User: The target is a DUF427 domain-containing protein from Microbulbifer.

Target sequence: MKGLNPKYNIKTIGGLNSMAHPAPGFKENPDHKVEISPLNGNLEIRAKGIKVATTAKALSVKESGLPEVFYIPLCDVNQQVLLESKTTSYCPFKGRANYWSIQANGKNITDAAWEYKDPYEECITLKEHVAFYSSKVDMTRG

Starting nanobody, numbered sequentially like the target: EVQLVESGGGVVQPGGSLRLSCVASRITYRLLYMAWYRQTPGNQRDWLATILIKGKAFYADSVKGRFTVSRDNAKNTVYLQMNSLRPEDTALYYCRDDQRDYWGQGTLVTVSS

A model of the two together, with the target as the first chain:
């Protein structure tokens, strides 16, 4: 075996970059839409009086039958207040989600945010972004 | 607000089977995809399976081949058929509308001799 061989690749060995898999959900639901675009303006996330994120580079995700969700680049999040969770979930259009809790001002907000670390091909632009539940944080647009 | 109610839990011996149901009411939108989770005391909820509105299902490796999810859209009901049950399947089982973060109250499954 010659180590990482491109032919051998991504599904089996994890070859070079960008070998995201097609999302299986679209075969079942071809009319399902997931539209990812830049959010105009600024977005600020606060929890328990602490600023958790501020960004001008958020993504807006509009998905069939769902409320709009904003995804924030991880580099624009105050990662010192994030605590990695063992909780996971699965979306047949986006992939497996990993969760983050927020610890701020002595308070814990369990599984307040999620991230697709290896999104399916159709949603690859969500890589290295995190979304927050609007019921668990305060969101302000500028 | 949607309301999800699980049922069908109970006590079974190892190797046995159970069929869980999740009935959704107060629905003002289509349930595009629904999921089953389970939780043991002191642990986080683990994803088990997701089913799309047209019936295609996806499973966690830990239950693939033993569990089957199905749905009846006319009744707004999702089912989890659990076969070849093991003591480690003992847990509180939940259904969830993952997109909107709505959970049922859970139904307890106990697998013991």

Every structure and outcome here is a computer prediction, with no experiment to confirm it.

The binder's Thr50, in CDR2, only grazes the target's Tyr90 and Pro92. Is Thr50Tyr predicted to hurt binding?

Model: Yes, badly. The model no longer settles on a reliable complex, probably because there is too little room here for a ring.

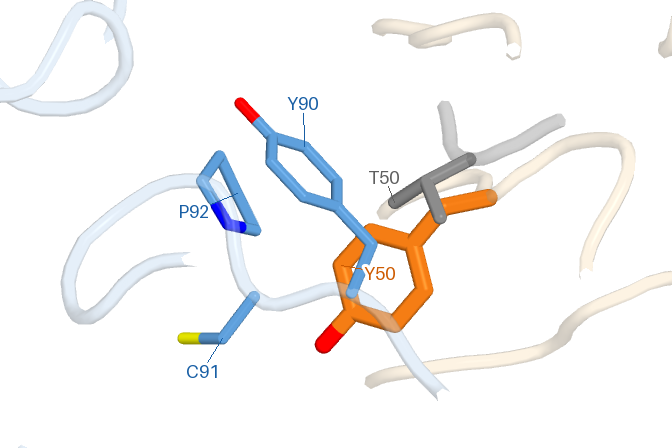
Thr50Tyr beside the target's Tyr90, Cys91 and Pro92, with the old side chain gray, the new one orange and target residues blue. Throughout, dashed lines are the polar contacts of just the one model drawn; the text goes by what most predictions agree on, which may be fewer bonds.

User: The binder's Tyr33, in CDR1, hydrogen-bonds to the target's Glu63 and rests against Cys91, Pro92 and Phe93. Is Tyr33Met a predicted improvement or regression?

Model: Neither; it performs on par, so tyrosine stays. Methionine loses the hydrogen bond but keeps the packing, suggesting that the nonpolar contact matters more.

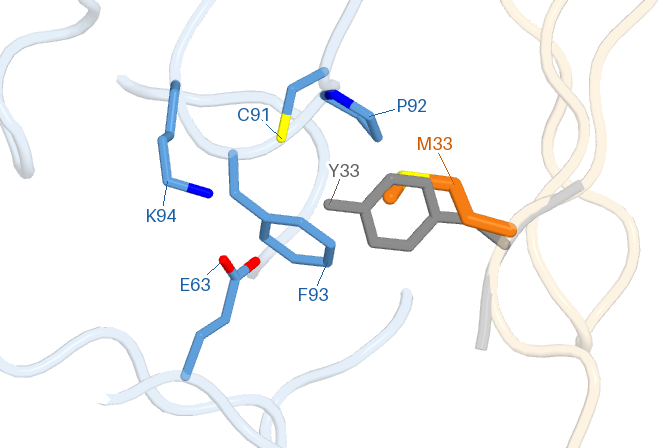
Tyr33Met with the target's Glu63, Cys91, Pro92 and Phe93.

User: Gln99, in the binder's CDR3, lies against the target's Leu66. Does the Gln99Phe variant still hold on as well in the model?

Model: Yes, and even better, so it becomes the baseline. The ring extends the contact to the target's Pro67 and Val69, while the binder's Tyr33 now also packs against the target's Glu63. This hydrophobic patch likely suits a broad ring better than a polar amide.

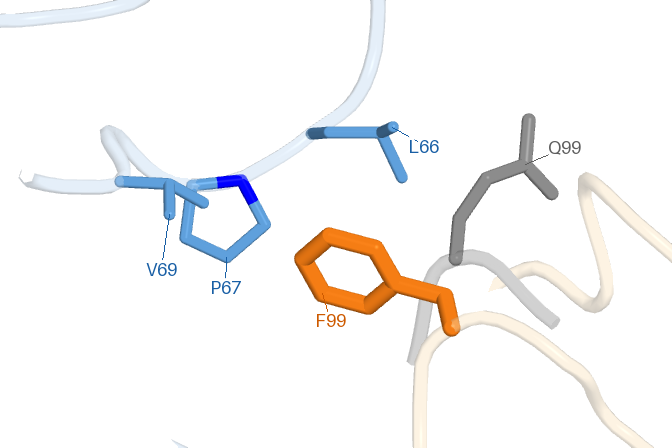
Gln99Phe with the target's Leu66, Pro67 and Val69.

User: Back at the binder's Thr50, which just brushes the target's Tyr90 and Pro92, is Thr50Phe expected to weaken or strengthen the association?

Model: It weakens it sharply in the prediction, leaving no trustworthy pose. With or without a hydroxyl, the ring seems too bulky.

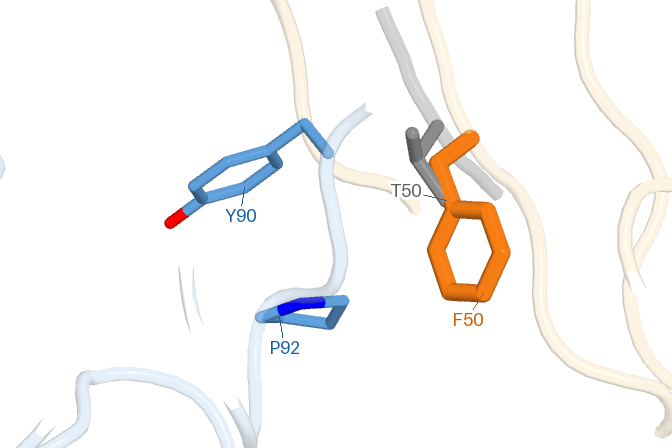
Thr50Phe near the target's Tyr90 and Pro92.

User: In the baseline, the binder's CDR3 residue Arg96 hydrogen-bonds to the target's Tyr99. Say whether Arg96Leu is predicted to hurt or help binding.

Model: It hurts greatly. Leucine makes no lasting contact and the binder shifts, with its Tyr33 losing the target's Glu63 and Leu66. New contacts with the target's His32 and Glu28 do not compensate. Arginine's long, polar side chain may anchor the pose.

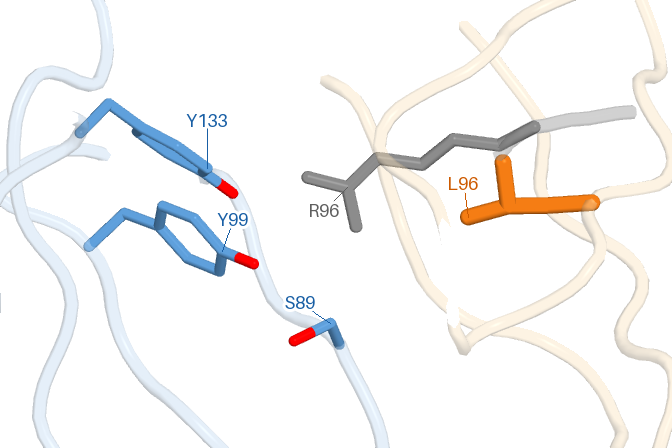
Arg96Leu with the target's Ser89, Tyr99 and Tyr133.

User: The binder's Phe99 covers the target's Leu66, Pro67 and Val69. Does Phe99Leu hurt predicted binding?

Model: Yes, severely. Leucine reaches only Leu66, and the binder's Tyr33 comes away from the target's Glu63 and Leu66. Hydrophobicity alone appears insufficient without the ring's reach.

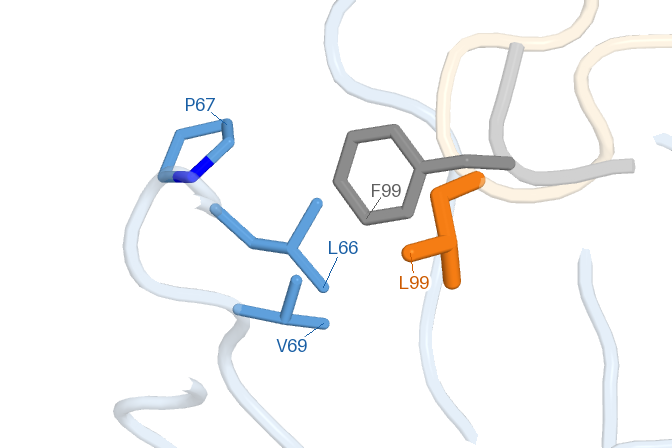
Phe99Leu against the target's Leu66, Pro67 and Val69.

User: Starting again from Phe99 on that patch, is Phe99Ile an improvement or a regression in modelled binding?

Model: A regression, though smaller than leucine's. Isoleucine also touches only the target's Leu66. The binder's Asp98 gains a backbone hydrogen bond to the target's Tyr133, which apparently cannot replace the lost packing.

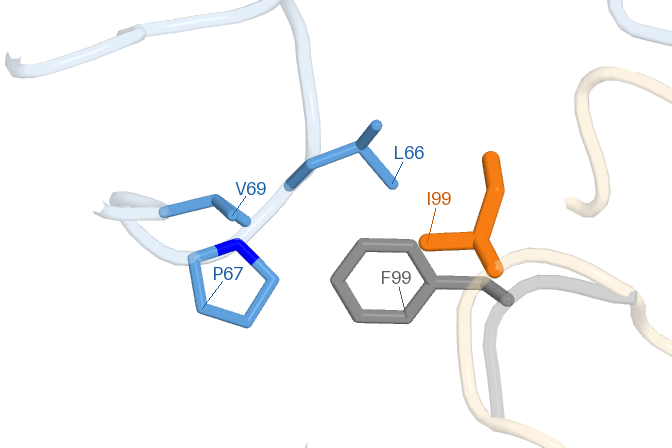
Phe99Ile beside the target's Leu66, Pro67 and Val69.

User: Lys56, in the binder's CDR2, packs against the target's Glu28 and forms a salt bridge with it. Is the Lys56Asn variant expected to hold on as well?

Model: Yes, about as well, and the baseline keeps lysine. Asparagine retains the packing and hydrogen-bonds to the target's Glu28 and Asn29, plausibly an even trade for the salt bridge.

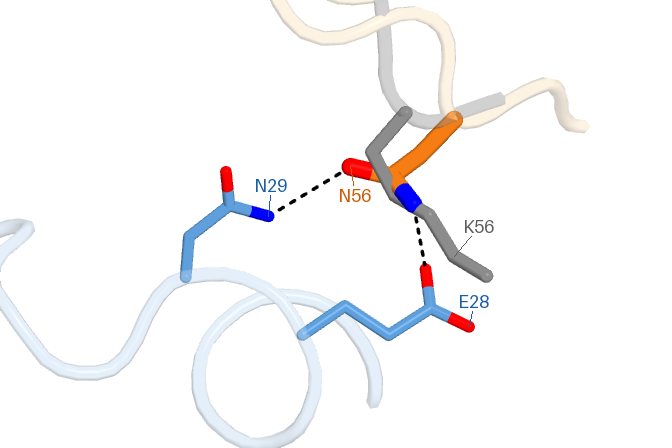
Lys56Asn with the target's Glu28 and Asn29.

User: Returning to the binder's Arg96 and its hydrogen bond to the target's Tyr99, does Arg96Lys weaken or strengthen the modelled association?

Model: It weakens it, though less than leucine does. Lysine only skims the target's Tyr99 and Tyr133. Positive charge alone seems inadequate without arginine's longer reach and hydrogen-bonding guanidinium group.

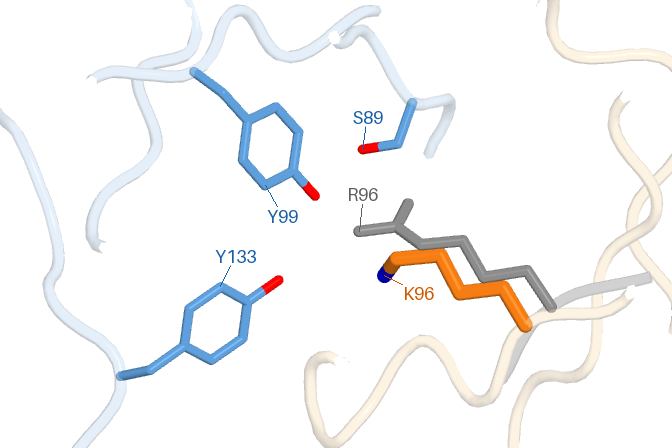
Arg96Lys near the target's Ser89, Tyr99 and Tyr133.

User: Arg100, in the binder's CDR3, has no persistent target contact in the baseline. Say whether Arg100Lys should hurt or help in the prediction.

Model: It hurts considerably. Lysine makes no stable contact either, and the binder's Tyr33 stops packing against the target's Glu63. The contacts do not explain so large a loss.

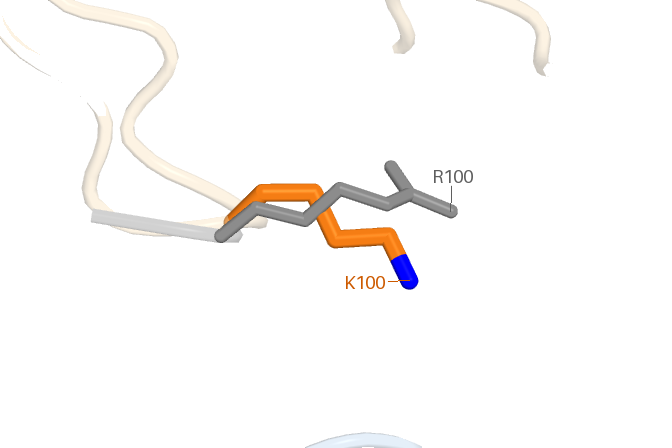
Arg100Lys, with the old binder laid onto the new pose and no target residue close enough to draw.

User: Does Phe99Val hurt predicted binding, given that the binder's ring spans the target's Leu66, Pro67 and Val69?

Model: Yes. Valine keeps only Leu66, and the binder's Tyr33 loses its packing on the target's Glu63. The binder's framework Gln44 gains hydrogen bonds to the backbone of the target's Lys86 and Thr87, but that is not enough. Like leucine and isoleucine, valine seems too short to cover the patch.

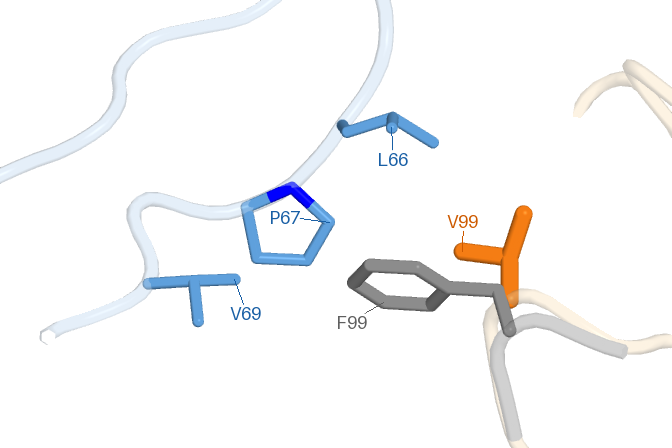
Phe99Val with the target's Leu66, Pro67 and Val69.

User: The binder's Leu32, in CDR1, touches the target's Leu66. Is Leu32Met a predicted improvement or regression over the baseline?

Model: A large improvement, and it is carried forward. Methionine keeps Leu66 and adds the target's Gly65. Its longer, flexible chain probably fits this loop more closely, since glycine leaves the backbone accessible.

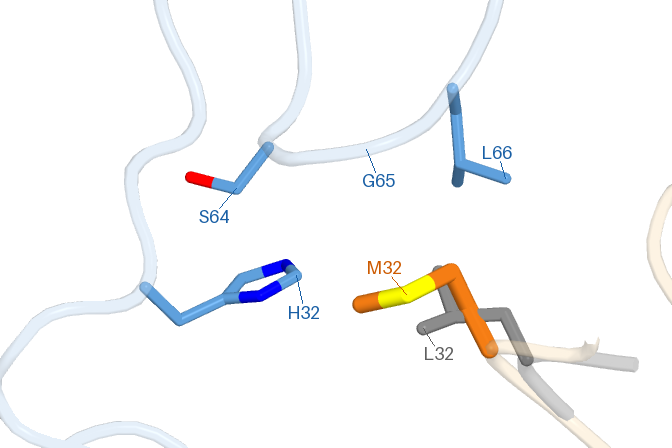
Leu32Met with the target's His32, Ser64, Gly65 and Leu66.

User: Asp101, in the binder's CDR3, sits against the target's Tyr133 and forms a salt bridge with Lys136. Does the Asp101Gly variant hold on as well in the model?

Model: Yes, about as well, so aspartate remains. Glycine loses the salt bridge and hardly meets Tyr133, and the binder's Arg96 loses a hydrogen bond to that tyrosine. Elsewhere, some packing is lost and some gained, including the binder's Tyr37 against the target's Ser89. The salt bridge appears dispensable.

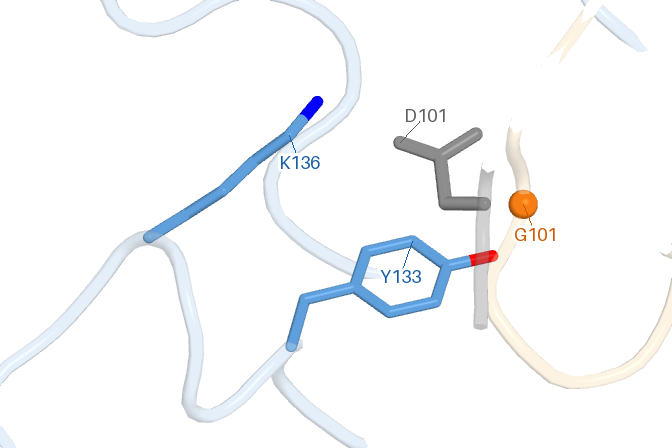
Asp101Gly with the target's Tyr133 and Lys136.

User: Phe58, in the binder's CDR2, nestles against the target's Pro24, Glu28, Tyr90 and Pro92. Is Phe58Tyr expected to weaken or strengthen the association?

Model: It strengthens the predicted association and joins the baseline. Tyrosine keeps that packing and adds hydrogen bonds to the target's Glu28 and Asn29, so its hydroxyl likely suits the polar rim of this site. Nearby, the binder's Lys54 gains a salt bridge to the target's Asp31, while the binder's Lys56 loses its bridge to Glu28 and packs against Asn29.

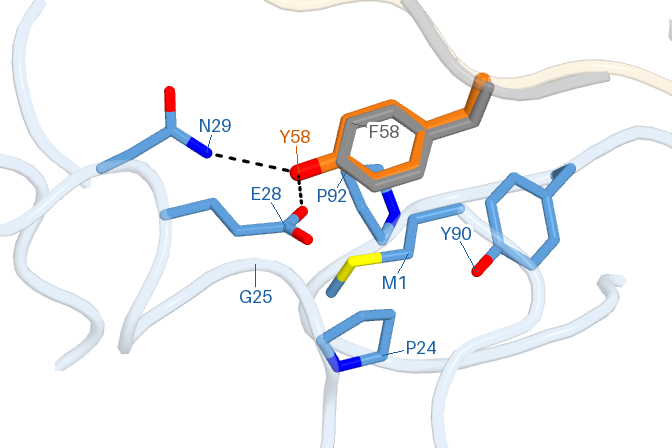
Phe58Tyr with the target's Pro24, Glu28, Asn29, Tyr90 and Pro92.

User: The binder's Tyr33 now hydrogen-bonds to the target's Glu63 and packs against it, Leu66, Cys91 and Phe93. Say whether Tyr33Leu hurts or helps predicted binding.

Model: It hurts a great deal. Leucine retains only Leu66. The binder's Met32 also loses the target's Gly65, and the binder's Lys54 loses its salt bridge. Unlike methionine earlier, leucine misses Cys91 and Phe93, which may be the decisive difference.

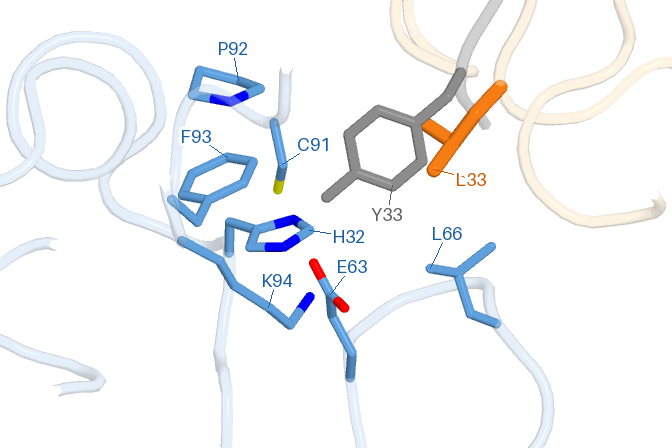
Tyr33Leu with the target's Glu63, Leu66, Cys91 and Phe93.

User: With Tyr33 holding those same contacts in the baseline, does Tyr33Lys hurt binding in the model?

Model: Yes, heavily. Lysine touches only the target's Leu66 and forms no salt bridge with Glu63. The binder shifts, its Tyr37 meeting the target's Ser89 and Tyr90 while contacts with Gly65, Lys86 and Pro92 are lost. A charged tip probably suits the nonpolar surface of Cys91 and Phe93 poorly.

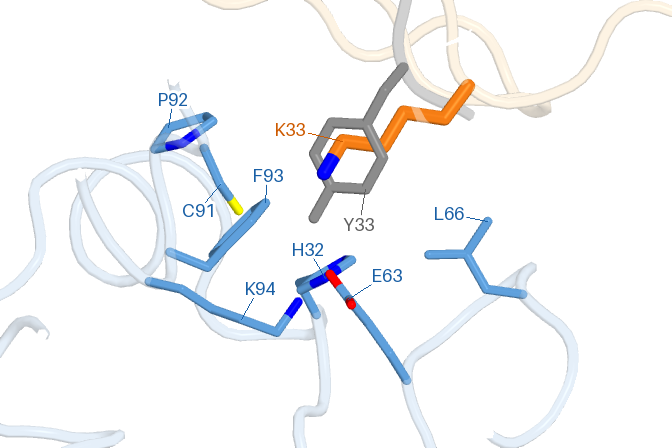
Tyr33Lys among the target's Glu63, Leu66, Cys91 and Phe93.

User: And Tyr33Glu, replacing that ring between the target's Glu63 and Phe93: a predicted improvement or regression?

Model: A regression. Glutamate loses the packing and puts a negative charge near the target's Glu63, where repulsion is likely. The binder's Met32 and Lys56 also lose the target's Gly65 and Asn29, respectively. The contacts do not explain why it costs less than leucine or lysine.

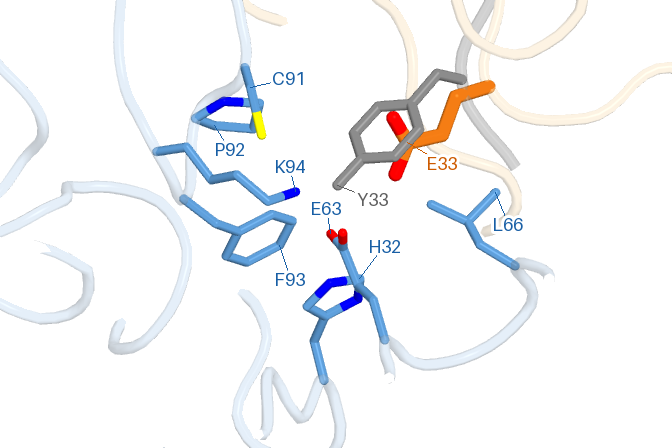
Tyr33Glu near the target's Glu63, Leu66, Cys91 and Phe93.

User: Which design is best overall, and what does this target want from a binder?

Model: The best carries the mutations Gln99Phe, Leu32Met and Phe58Tyr. It is predicted to bind far better than the start, with a confidently modelled interface.

Final sequence: EVQLVESGGGVVQPGGSLRLSCVASRITYRLMYMAWYRQTPGNQRDWLATILIKGKAYYADSVKGRFTVSRDNAKNTVYLQMNSLRPEDTALYYCRDDFRDYWGQGTLVTVSS

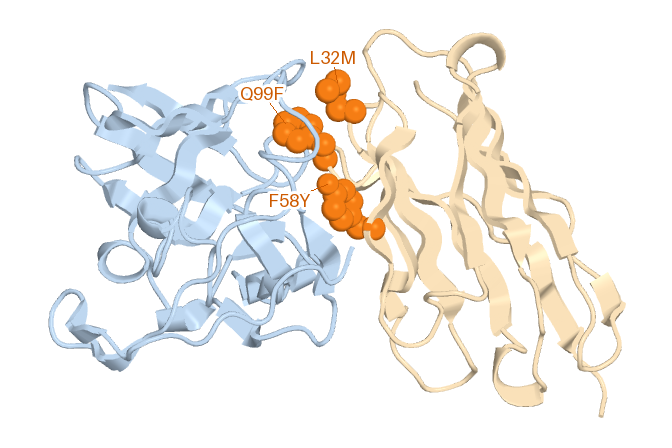
The final complex, with the target pale blue, the binder pale orange and the side chains that differ from the start as orange spheres.

The predictions favor broad nonpolar coverage around the target's Leu66, with the binder's Met32 reaching Gly65 and its Phe99 extending to Pro67 and Val69. Binder position 33 needs to reach the target's Cys91 and Phe93, as tyrosine does and as methionine does in the starting design. At binder position 58, tyrosine combines ring packing with hydrogen bonds to the target's Glu28 and Asn29.

They also favor keeping the binder's Arg96, which hydrogen-bonds to the target's Tyr99 and Tyr133, and its Arg100, whose role is unexplained. The binder's Lys56 and Asp101 appear more tolerant of change. In the binder, the predictions argue against aromatic rings at position 50, branched aliphatic side chains at 99, leucine or charged residues at 33, and lysine in place of Arg96 or Arg100.